Researcher: What surface does this minibinder cover on the head-tail connector protein from Methylobacteriaceae?

The target sequence is MPTPLEAFKVHMNIPAEDTADDLALQQKLEVATAWVGNIVGGPVTDTDPAPIHEACRMLAAHLFESREATLIGITAQELPFGVLDLLDPYRAWY

The starting binder is SKKEEIAEILEELAEEVEDGDGKGSDRVLAQIFILFLALMSGLISPEEFKKRAKKKIKKNKKKIKKEKFKQLLEAMKIILERKFS

Here is the predicted structure of the unmutated complex.
């Protein structure tokens, strides 16, 4: 059974042996899953339905791609300032 | 109720989606999901979410795969149900 990071790398089409971005990938996956967990009142776990995990991976992929390249498809006009604060783990829970 | 208001918006969005070629679909869907999470976090109103999500769908009609939107919609409905359980 793959770890969440292993599954995320499969989603991103990144070979398991290519570890160059593992820390950054893990961080984005943790941010995405923590955001959903905070909303629903508990951590996202491996017992949650597949659609939840797919949505978390899609969000994490978007966050990762935005970090490494020009922010494509998200503009300040489409993200309220407070949503950017939700990407700050300390402030996202208020 | 707010749960019912949001559920109605999700159904309206599903009716707006036409099947496109899917190129770039994941980016557009991630943006809609971010708007939904902002809504669930209380950062935007249901009306603001509806307005922005419909605009995003309309601007990207040719890109969105309906099947992928349905998968996202299933996730959003699960989150909504758990938020208000």
């Amino acid at each position: 059974m793959p770890t969440p990071l292993e599954a995320f790398k499969v989603h991103m089409n990144i070979p398991a042996e290519d570890t160059a971005d593992d820390l950054a990938l893990q961080q984005k996956l943790e941010v995405a899953t923590a955001w959903v967990g905070n909303i629903v009142g508990g951590p996202v776990t491996d017992t949650d339905p597949a659609p939840i995990h797919e949505a978390c991976r899609m969000l994490a992929a978007h966050l990762f791609e935005s970090r490494e390249a020009t922010l494509i498809g998200i503009t300040a006009q489409e993200l309220p300032f407070g949503v950017l604060d939700l990407l700050d783990p300390y402030r996202a829970w208020y | 109720s707010k749960k019912e208001e949001i559920a109605e918006i999700l159904e309206e969005l599903a009716e707006e989606v036409e099947d496109g070629d899917g190129k770039g679909s994941d980016r557009v869907l991630a943006q809609i999901f971010i708007l939904f999470l902002a809504l669930m976090s209380g950062l935007i109103s249901p009306e603001e979410f509806k307005k922005r999500a419909k605009k995003k769908i309309k601007k990207n009609k040719k890109k969105i795969k309906k099947e992928k939107f349905k998968q996202l919609l299933e996730a959003m409905k699960i989150i909504l149900e758990r938020k208000f359980s």

Modeller: Its second and fourth helices cover a mostly helical, hydrophobic patch that includes target V36, I39, P51, M58 and L59. All structures and binding outcomes here are computational estimates, and none has been measured. The best design so far serves as the template for each variant.

Researcher: In binder helix 2, L29 rests on target M58, and L37 on target W35 and I39. How does L29→D with L37→F fare?

Modeller: Far worse in the prediction, with no reliable placement on the target. Burying a charge beside methionine may be costly, though neither mutation is isolated.

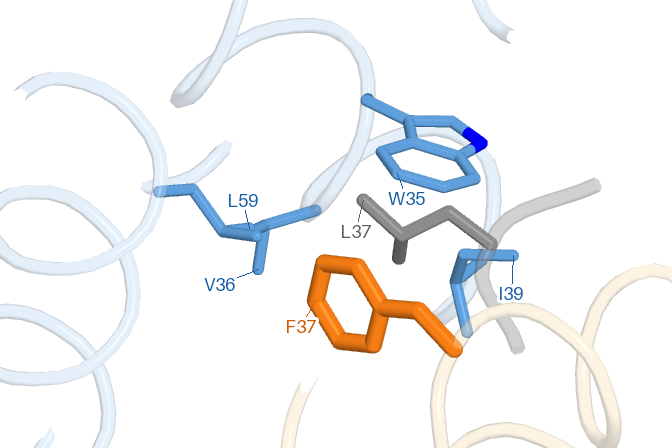
Binder L37→F near target W35 and I39, with the old side chain gray, the new one orange and target residues blue. Throughout, dashed lines are the polar contacts of just the one model drawn; a bond that most other predictions lack is treated as absent in the text.

Researcher: Binder R27 grazes target H62, while M40 and E74 meet target I39 and P51. Do R27→A, M40→F and E74→R lose affinity?

Modeller: Yes, predicted affinity falls. All three keep their partners, but binder L37's neighbour at the interface, I79, leaves target V36, suggesting disturbed packing.

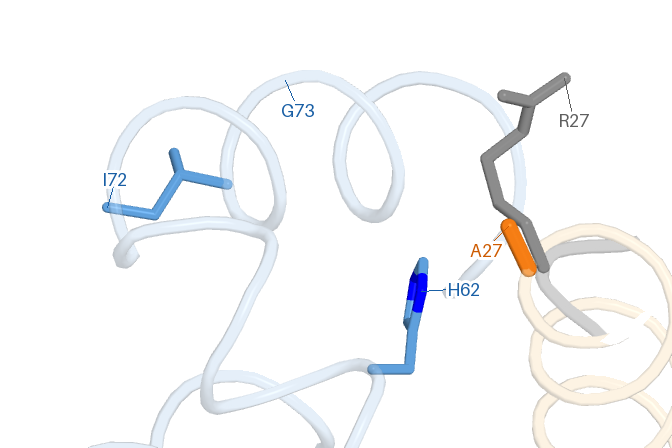
Binder R27→A near target H62.

Researcher: Binder L37 touches target W35 and I39, while K56 has no steady partner. Does L37→R with K56→R hold more tightly?

Modeller: Seemingly not; the modelled grip loosens greatly. No dependable pose emerges, probably because arginine brings charge into a hydrophobic site.

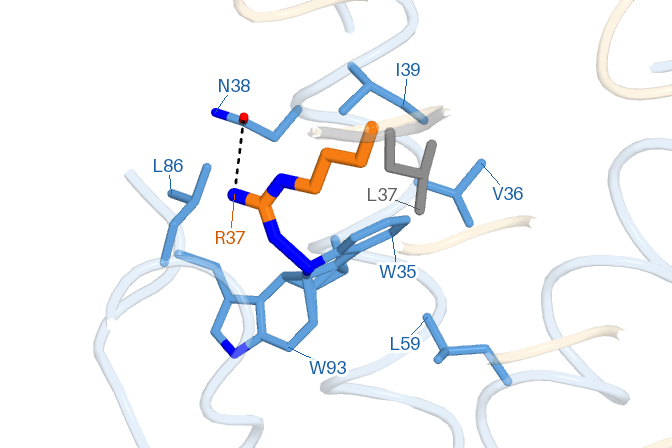
Binder L37→R near target W35, V36 and I39.

Researcher: In helix 4, L72, A75 and R82 meet target M58, P51 and V40, with R82 also salt-bridging target D48. How do L72→M, A75→Q and R82→F fare?

Modeller: Far worse, as computed, and the pose is uncertain. Crowding at position 75 or removing the bridging charge could explain it.

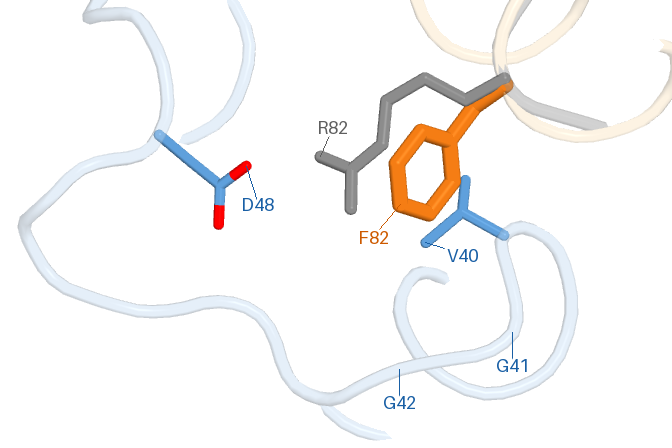
Binder R82→F, laid onto the template's pose, near target V40 and D48.

Researcher: Binder I78 covers target P49, P51 and I52. Does I78→W, with R27→T by target H62 and L37→F by target W35, cost affinity?

Modeller: Yes, predicted affinity drops. Both rings find contacts, but binder W78 meets target D48, whose salt bridge to binder R82 disappears. The bulky ring may displace that pairing.

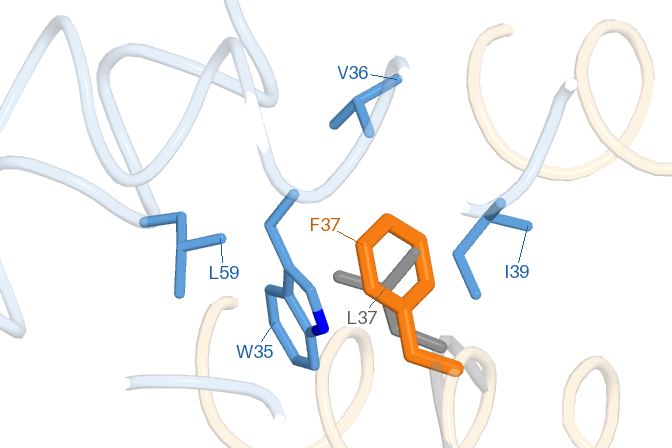
Binder L37→F near target W35, V36 and I39.

Researcher: Binder F33 spans target V36, A55, M58 and L59. Does F33→N, with L29→I by target M58 and A75→V by target P51, tighten the hold?

Modeller: Seemingly not; the predicted hold is much weaker, without a trustworthy pose. A small polar amide probably cannot replace the ring, though the other mutations may contribute.

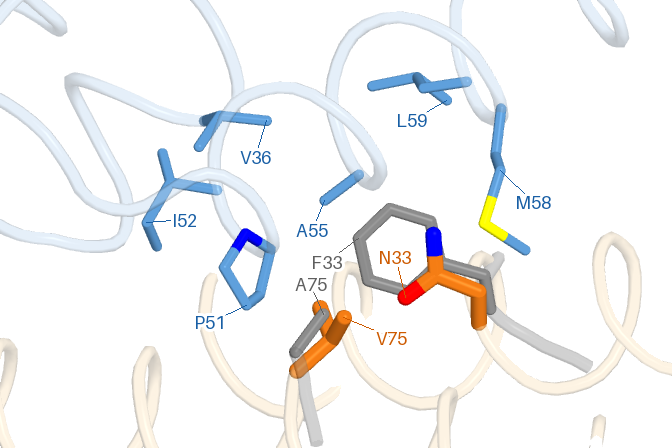
Binder F33→N and A75→V near target V36, P51 and M58.

Researcher: Binder I79 sits against target V36, V40 and I52. How does I79→L fare?

Modeller: It is predicted to fare better and becomes the template. Leucine keeps those partners while the pose shifts: binder L37 reaches target V36, and binder K83 hydrogen-bonds to the backbone of target I39. Its different branching probably seats the helices better.

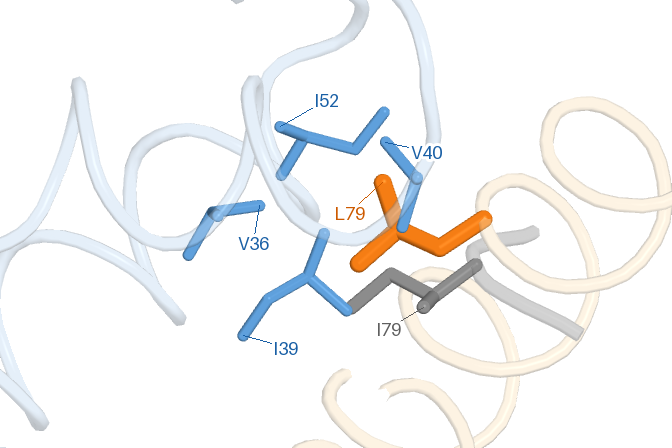
Binder I79→L near target V36, V40 and I52.

Researcher: Binder Q71 and L72 now skim target P51 and A55, and E74 leans on that proline. Do Q71→G, L72→F and E74→I lose affinity?

Modeller: Yes, computed affinity falls sharply. Binder F72 reaches target M58 in a shifted pose. Glycine may destabilize the helix, but the contacts offer no clear explanation.

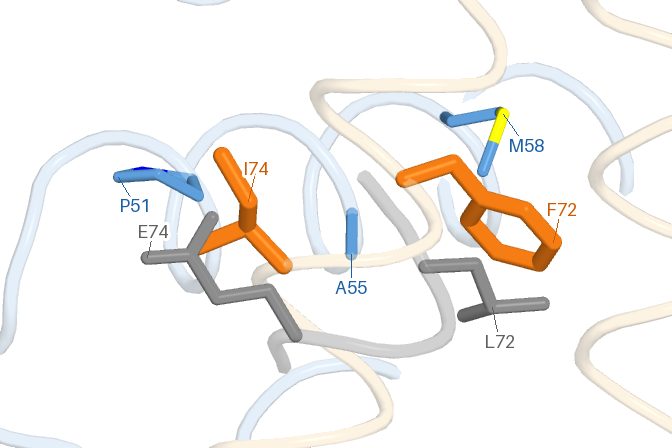
Binder E74→I and L72→F near target P51, A55 and M58.

Researcher: Binder R27 now lacks a steady partner. Does R27→N hold more tightly?

Modeller: Seemingly not; the modelled grip stays similar, so the template stands. Asparagine hydrogen-bonds to target H62, perhaps only repaying the cost of shedding water.

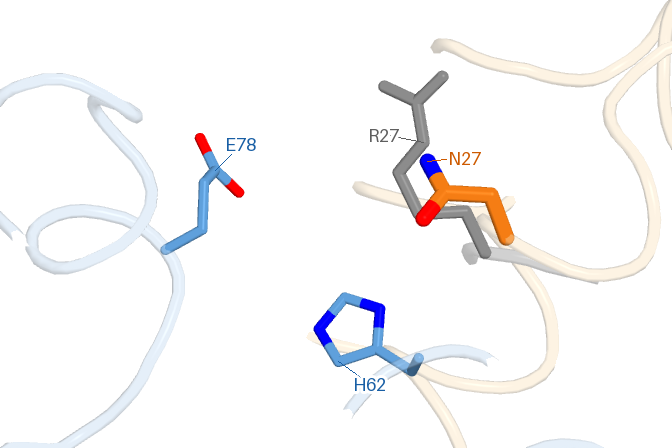
Binder R27→N near target H62.

Researcher: Binder L29 meets target M58, Q71 grazes target P51, and K83 contacts target I39 and V40. How do L29→A, Q71→L and K83→H fare?

Modeller: Worse, by prediction. The pose shifts, with histidine keeping the backbone bond and leucine meeting target E54. Alanine hardly reaches target M58, so lost packing may outweigh the gains.

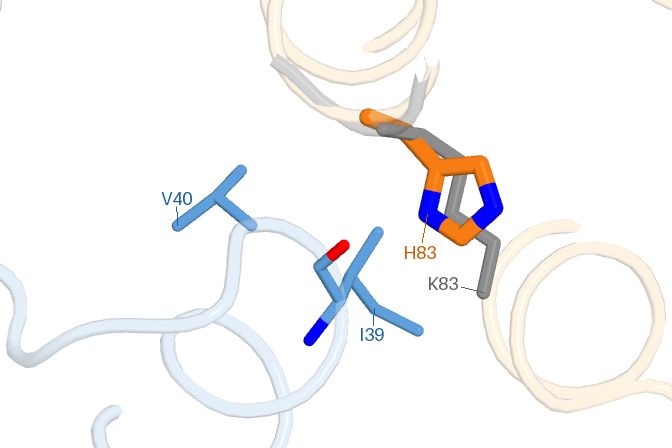
Binder K83→H near target I39 and V40.

Researcher: Binder Q31 and Q71 only brush target H62 and P51. If we combine Q31→E and Q71→V with R27→N, do we lose affinity?

Modeller: No, we gain predicted affinity, and all three enter the template. Binder N27 hydrogen-bonds to target H62, E31 lies against that histidine, and V71 covers target P51 and E54. Since R27→N alone changes little, the added packing plausibly helps.

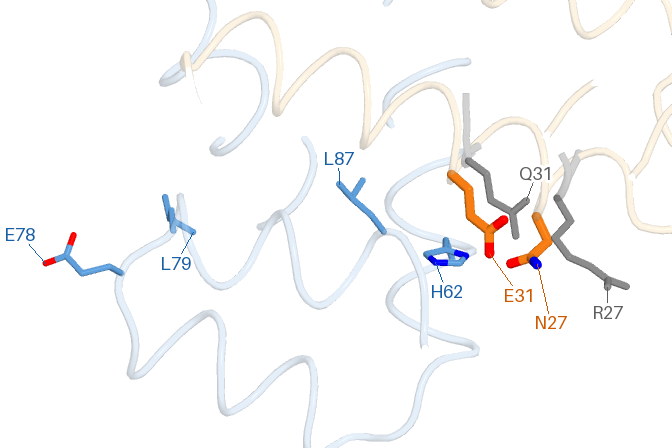
Binder Q31→E and R27→N near target H62.

Researcher: Binder L37 contacts target V36 and I39, and M40 skims the latter. Does L37→V with M40→L grip more tightly?

Modeller: Seemingly not; the computed grip is far looser. Both new side chains touch target I39, but valine may be too short to fill leucine's space.

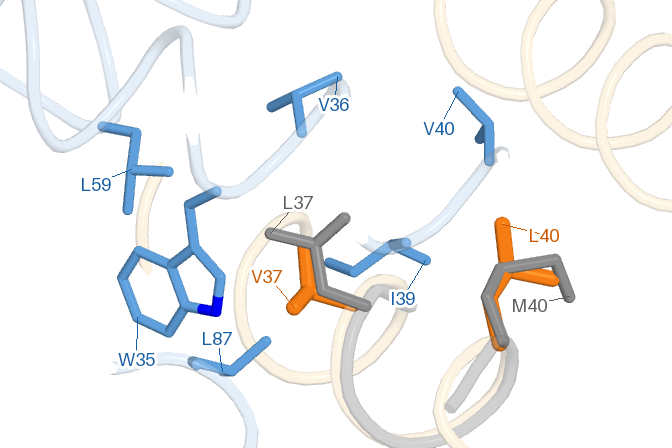
Binder L37→V and M40→L near target W35, V36 and I39.

Researcher: Binder L35 has no steady contact, A75 meets target P51, and L79 meets target V36, V40 and I52. How do L35→F, A75→Y and L79→I fare?

Modeller: They are predicted to fare worse. Phenylalanine reaches target L84 and L87, and tyrosine hydrogen-bonds to target D48, but the binder shifts and loses contacts with target M58 and H62. The added bulk may pry it out of place.

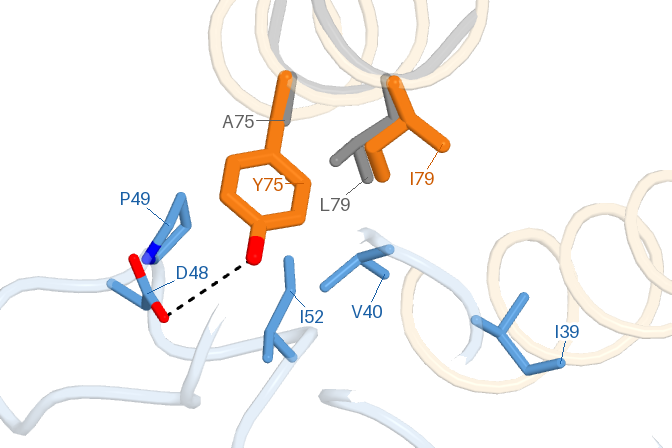
Binder A75→Y and L79→I near target V40, D48 and I52, with the old binder laid onto the new pose.

Researcher: Binder M40 and K68 lightly touch target I39 and M58. Does M40→L with K68→R cost affinity?

Modeller: No, predicted affinity rises, and this becomes the template. Leucine settles against target I39, while arginine lies along target M58 and salt-bridges target E54. That pairing may help, though neither mutation is isolated. M40→L being tolerated here also points to L37→V for the earlier loss.

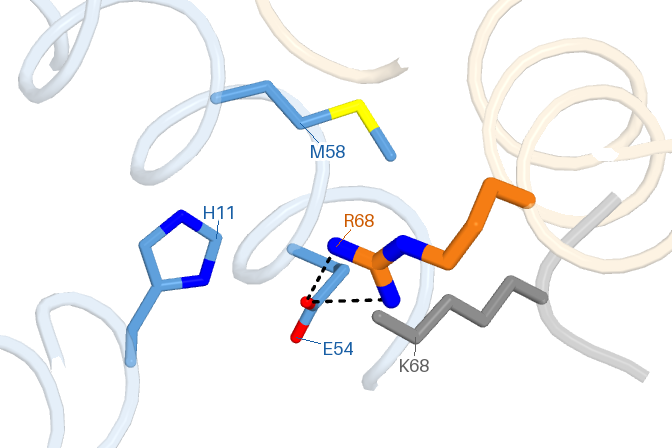
Binder K68→R near target E54 and M58.

Researcher: Binder A30 meets target H62, L37 meets target W35, V36 and I39, and E74 meets target P51. Do A30→Q, L37→Q and E74→Q tighten the hold?

Modeller: Seemingly not; the modelled hold weakens greatly, leaving no reliable pose. A polar group in the hydrophobic site at position 37 is a likely contributor.

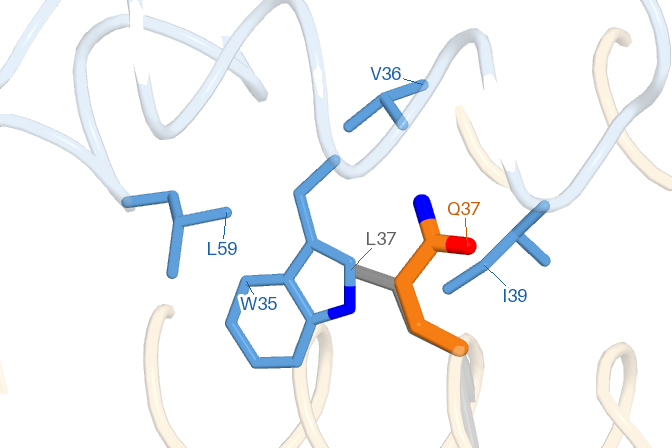
Binder L37→Q, laid onto the template's pose, near target W35, V36 and I39.

Researcher: Binder E15, in helix 1, has no steady partner, while loop residue L43 touches target L86. How does E15→K with L43→A fare?

Modeller: About equally in the prediction, so the template stays. Neither new residue makes a steady contact, suggesting the loop contact is dispensable.

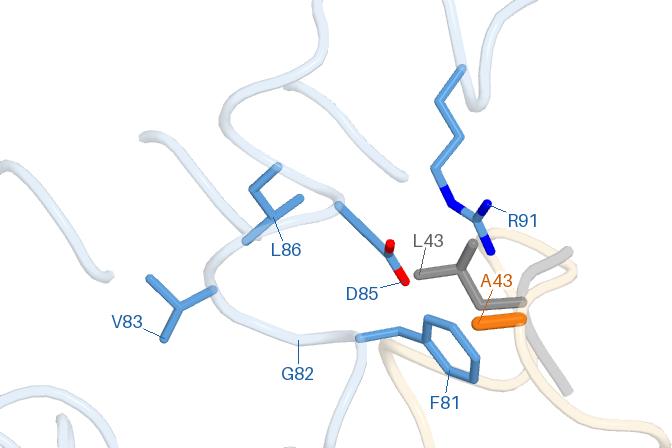
Binder L43→A near target L86.

Researcher: Binder R52, in helix 3, grazes target F81, and R82 engages target V40 and D48. Do R52→K and R82→L lose affinity?

Modeller: Yes, expected affinity falls. Leucine still touches target V40 but cannot bridge to target D48, and lysine's new salt bridge with target E78 apparently fails to compensate.

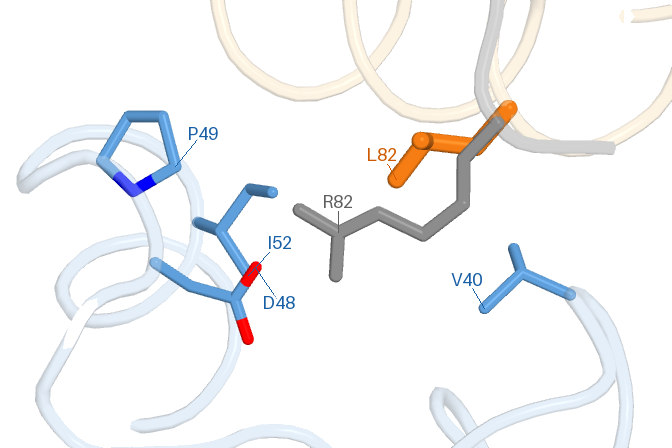
Binder R82→L near target V40 and D48.

Researcher: Binder A30 sits against target H62. Does A30→L hold more tightly?

Modeller: Seemingly not; the predicted grip loosens greatly. Leucine adds contacts with target M58 and L59, but binder N27, E31 and F33 lose theirs with target E65, H62 and L59, respectively. It probably crowds its neighbours.

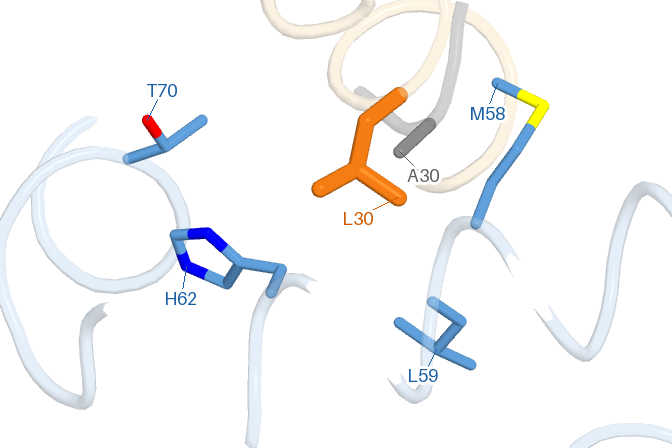
Binder A30→L near target M58, L59 and H62.

Researcher: Binder N27 hydrogen-bonds to target H62 and E65, R52 skims target F81, and V71 covers target P51 and E54. How do N27→S, R52→Y and V71→I fare?

Modeller: About equally, as computed, leaving the template unchanged. Serine keeps the bond to target H62, isoleucine keeps valine's partners, and tyrosine only brushes the target, so the main interactions appear preserved.

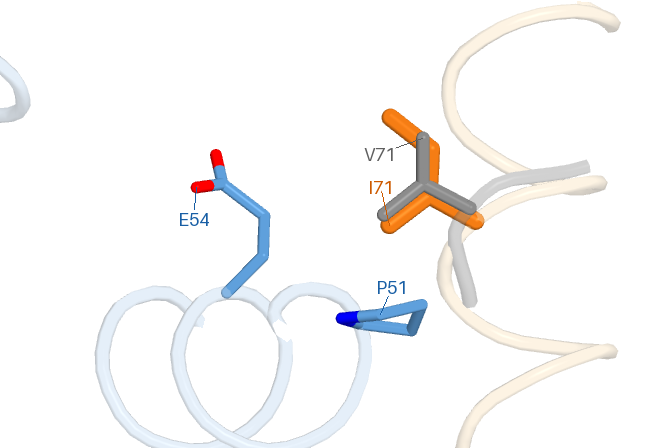
Binder V71→I near target P51 and E54.

Researcher: Which design is best overall?

Modeller: The one carrying R27→N, Q31→E, M40→L, K68→R, Q71→V and I79→L, which has a confidently modelled interface and is predicted to bind far better than the start.

Its sequence is SKKEEIAEILEELAEEVEDGDGKGSDNVLAEIFILFLALLSGLISPEEFKKRAKKKIKKNKKKIKKERFKVLLEAMKILLERKFS

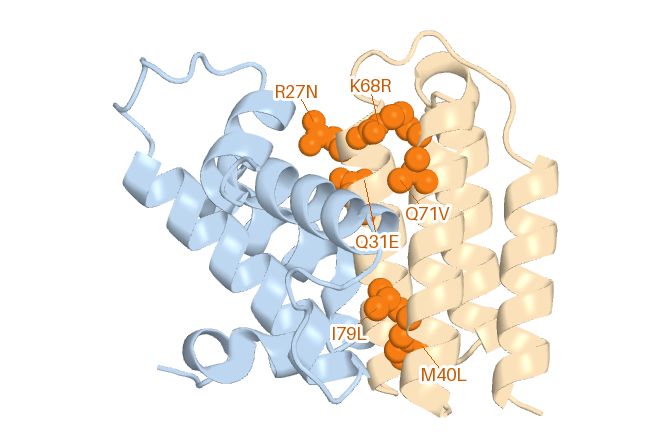
The final complex, with the target pale blue, the binder pale orange and mutated side chains as orange spheres.

Researcher: What does this target want from a binder?

Modeller: The predictions favor a closely fitted hydrophobic core: binder F33 against target V36, A55 and L59, with leucines at binder positions 29, 37 and 79. Around it, they favor R82 and R68 pairing with target D48 and E54, a small hydrogen-bonding residue at 27 and glutamate at 31 beside target H62, and valine or isoleucine at 71 over target P51.

They disfavor bulk at binder positions 30 and 75, polar groups in the core, and losing the charge at 82. Most of this rests on combined mutations; the clearest single-mutation evidence supports alanine over leucine at 30 and leucine over isoleucine at 79.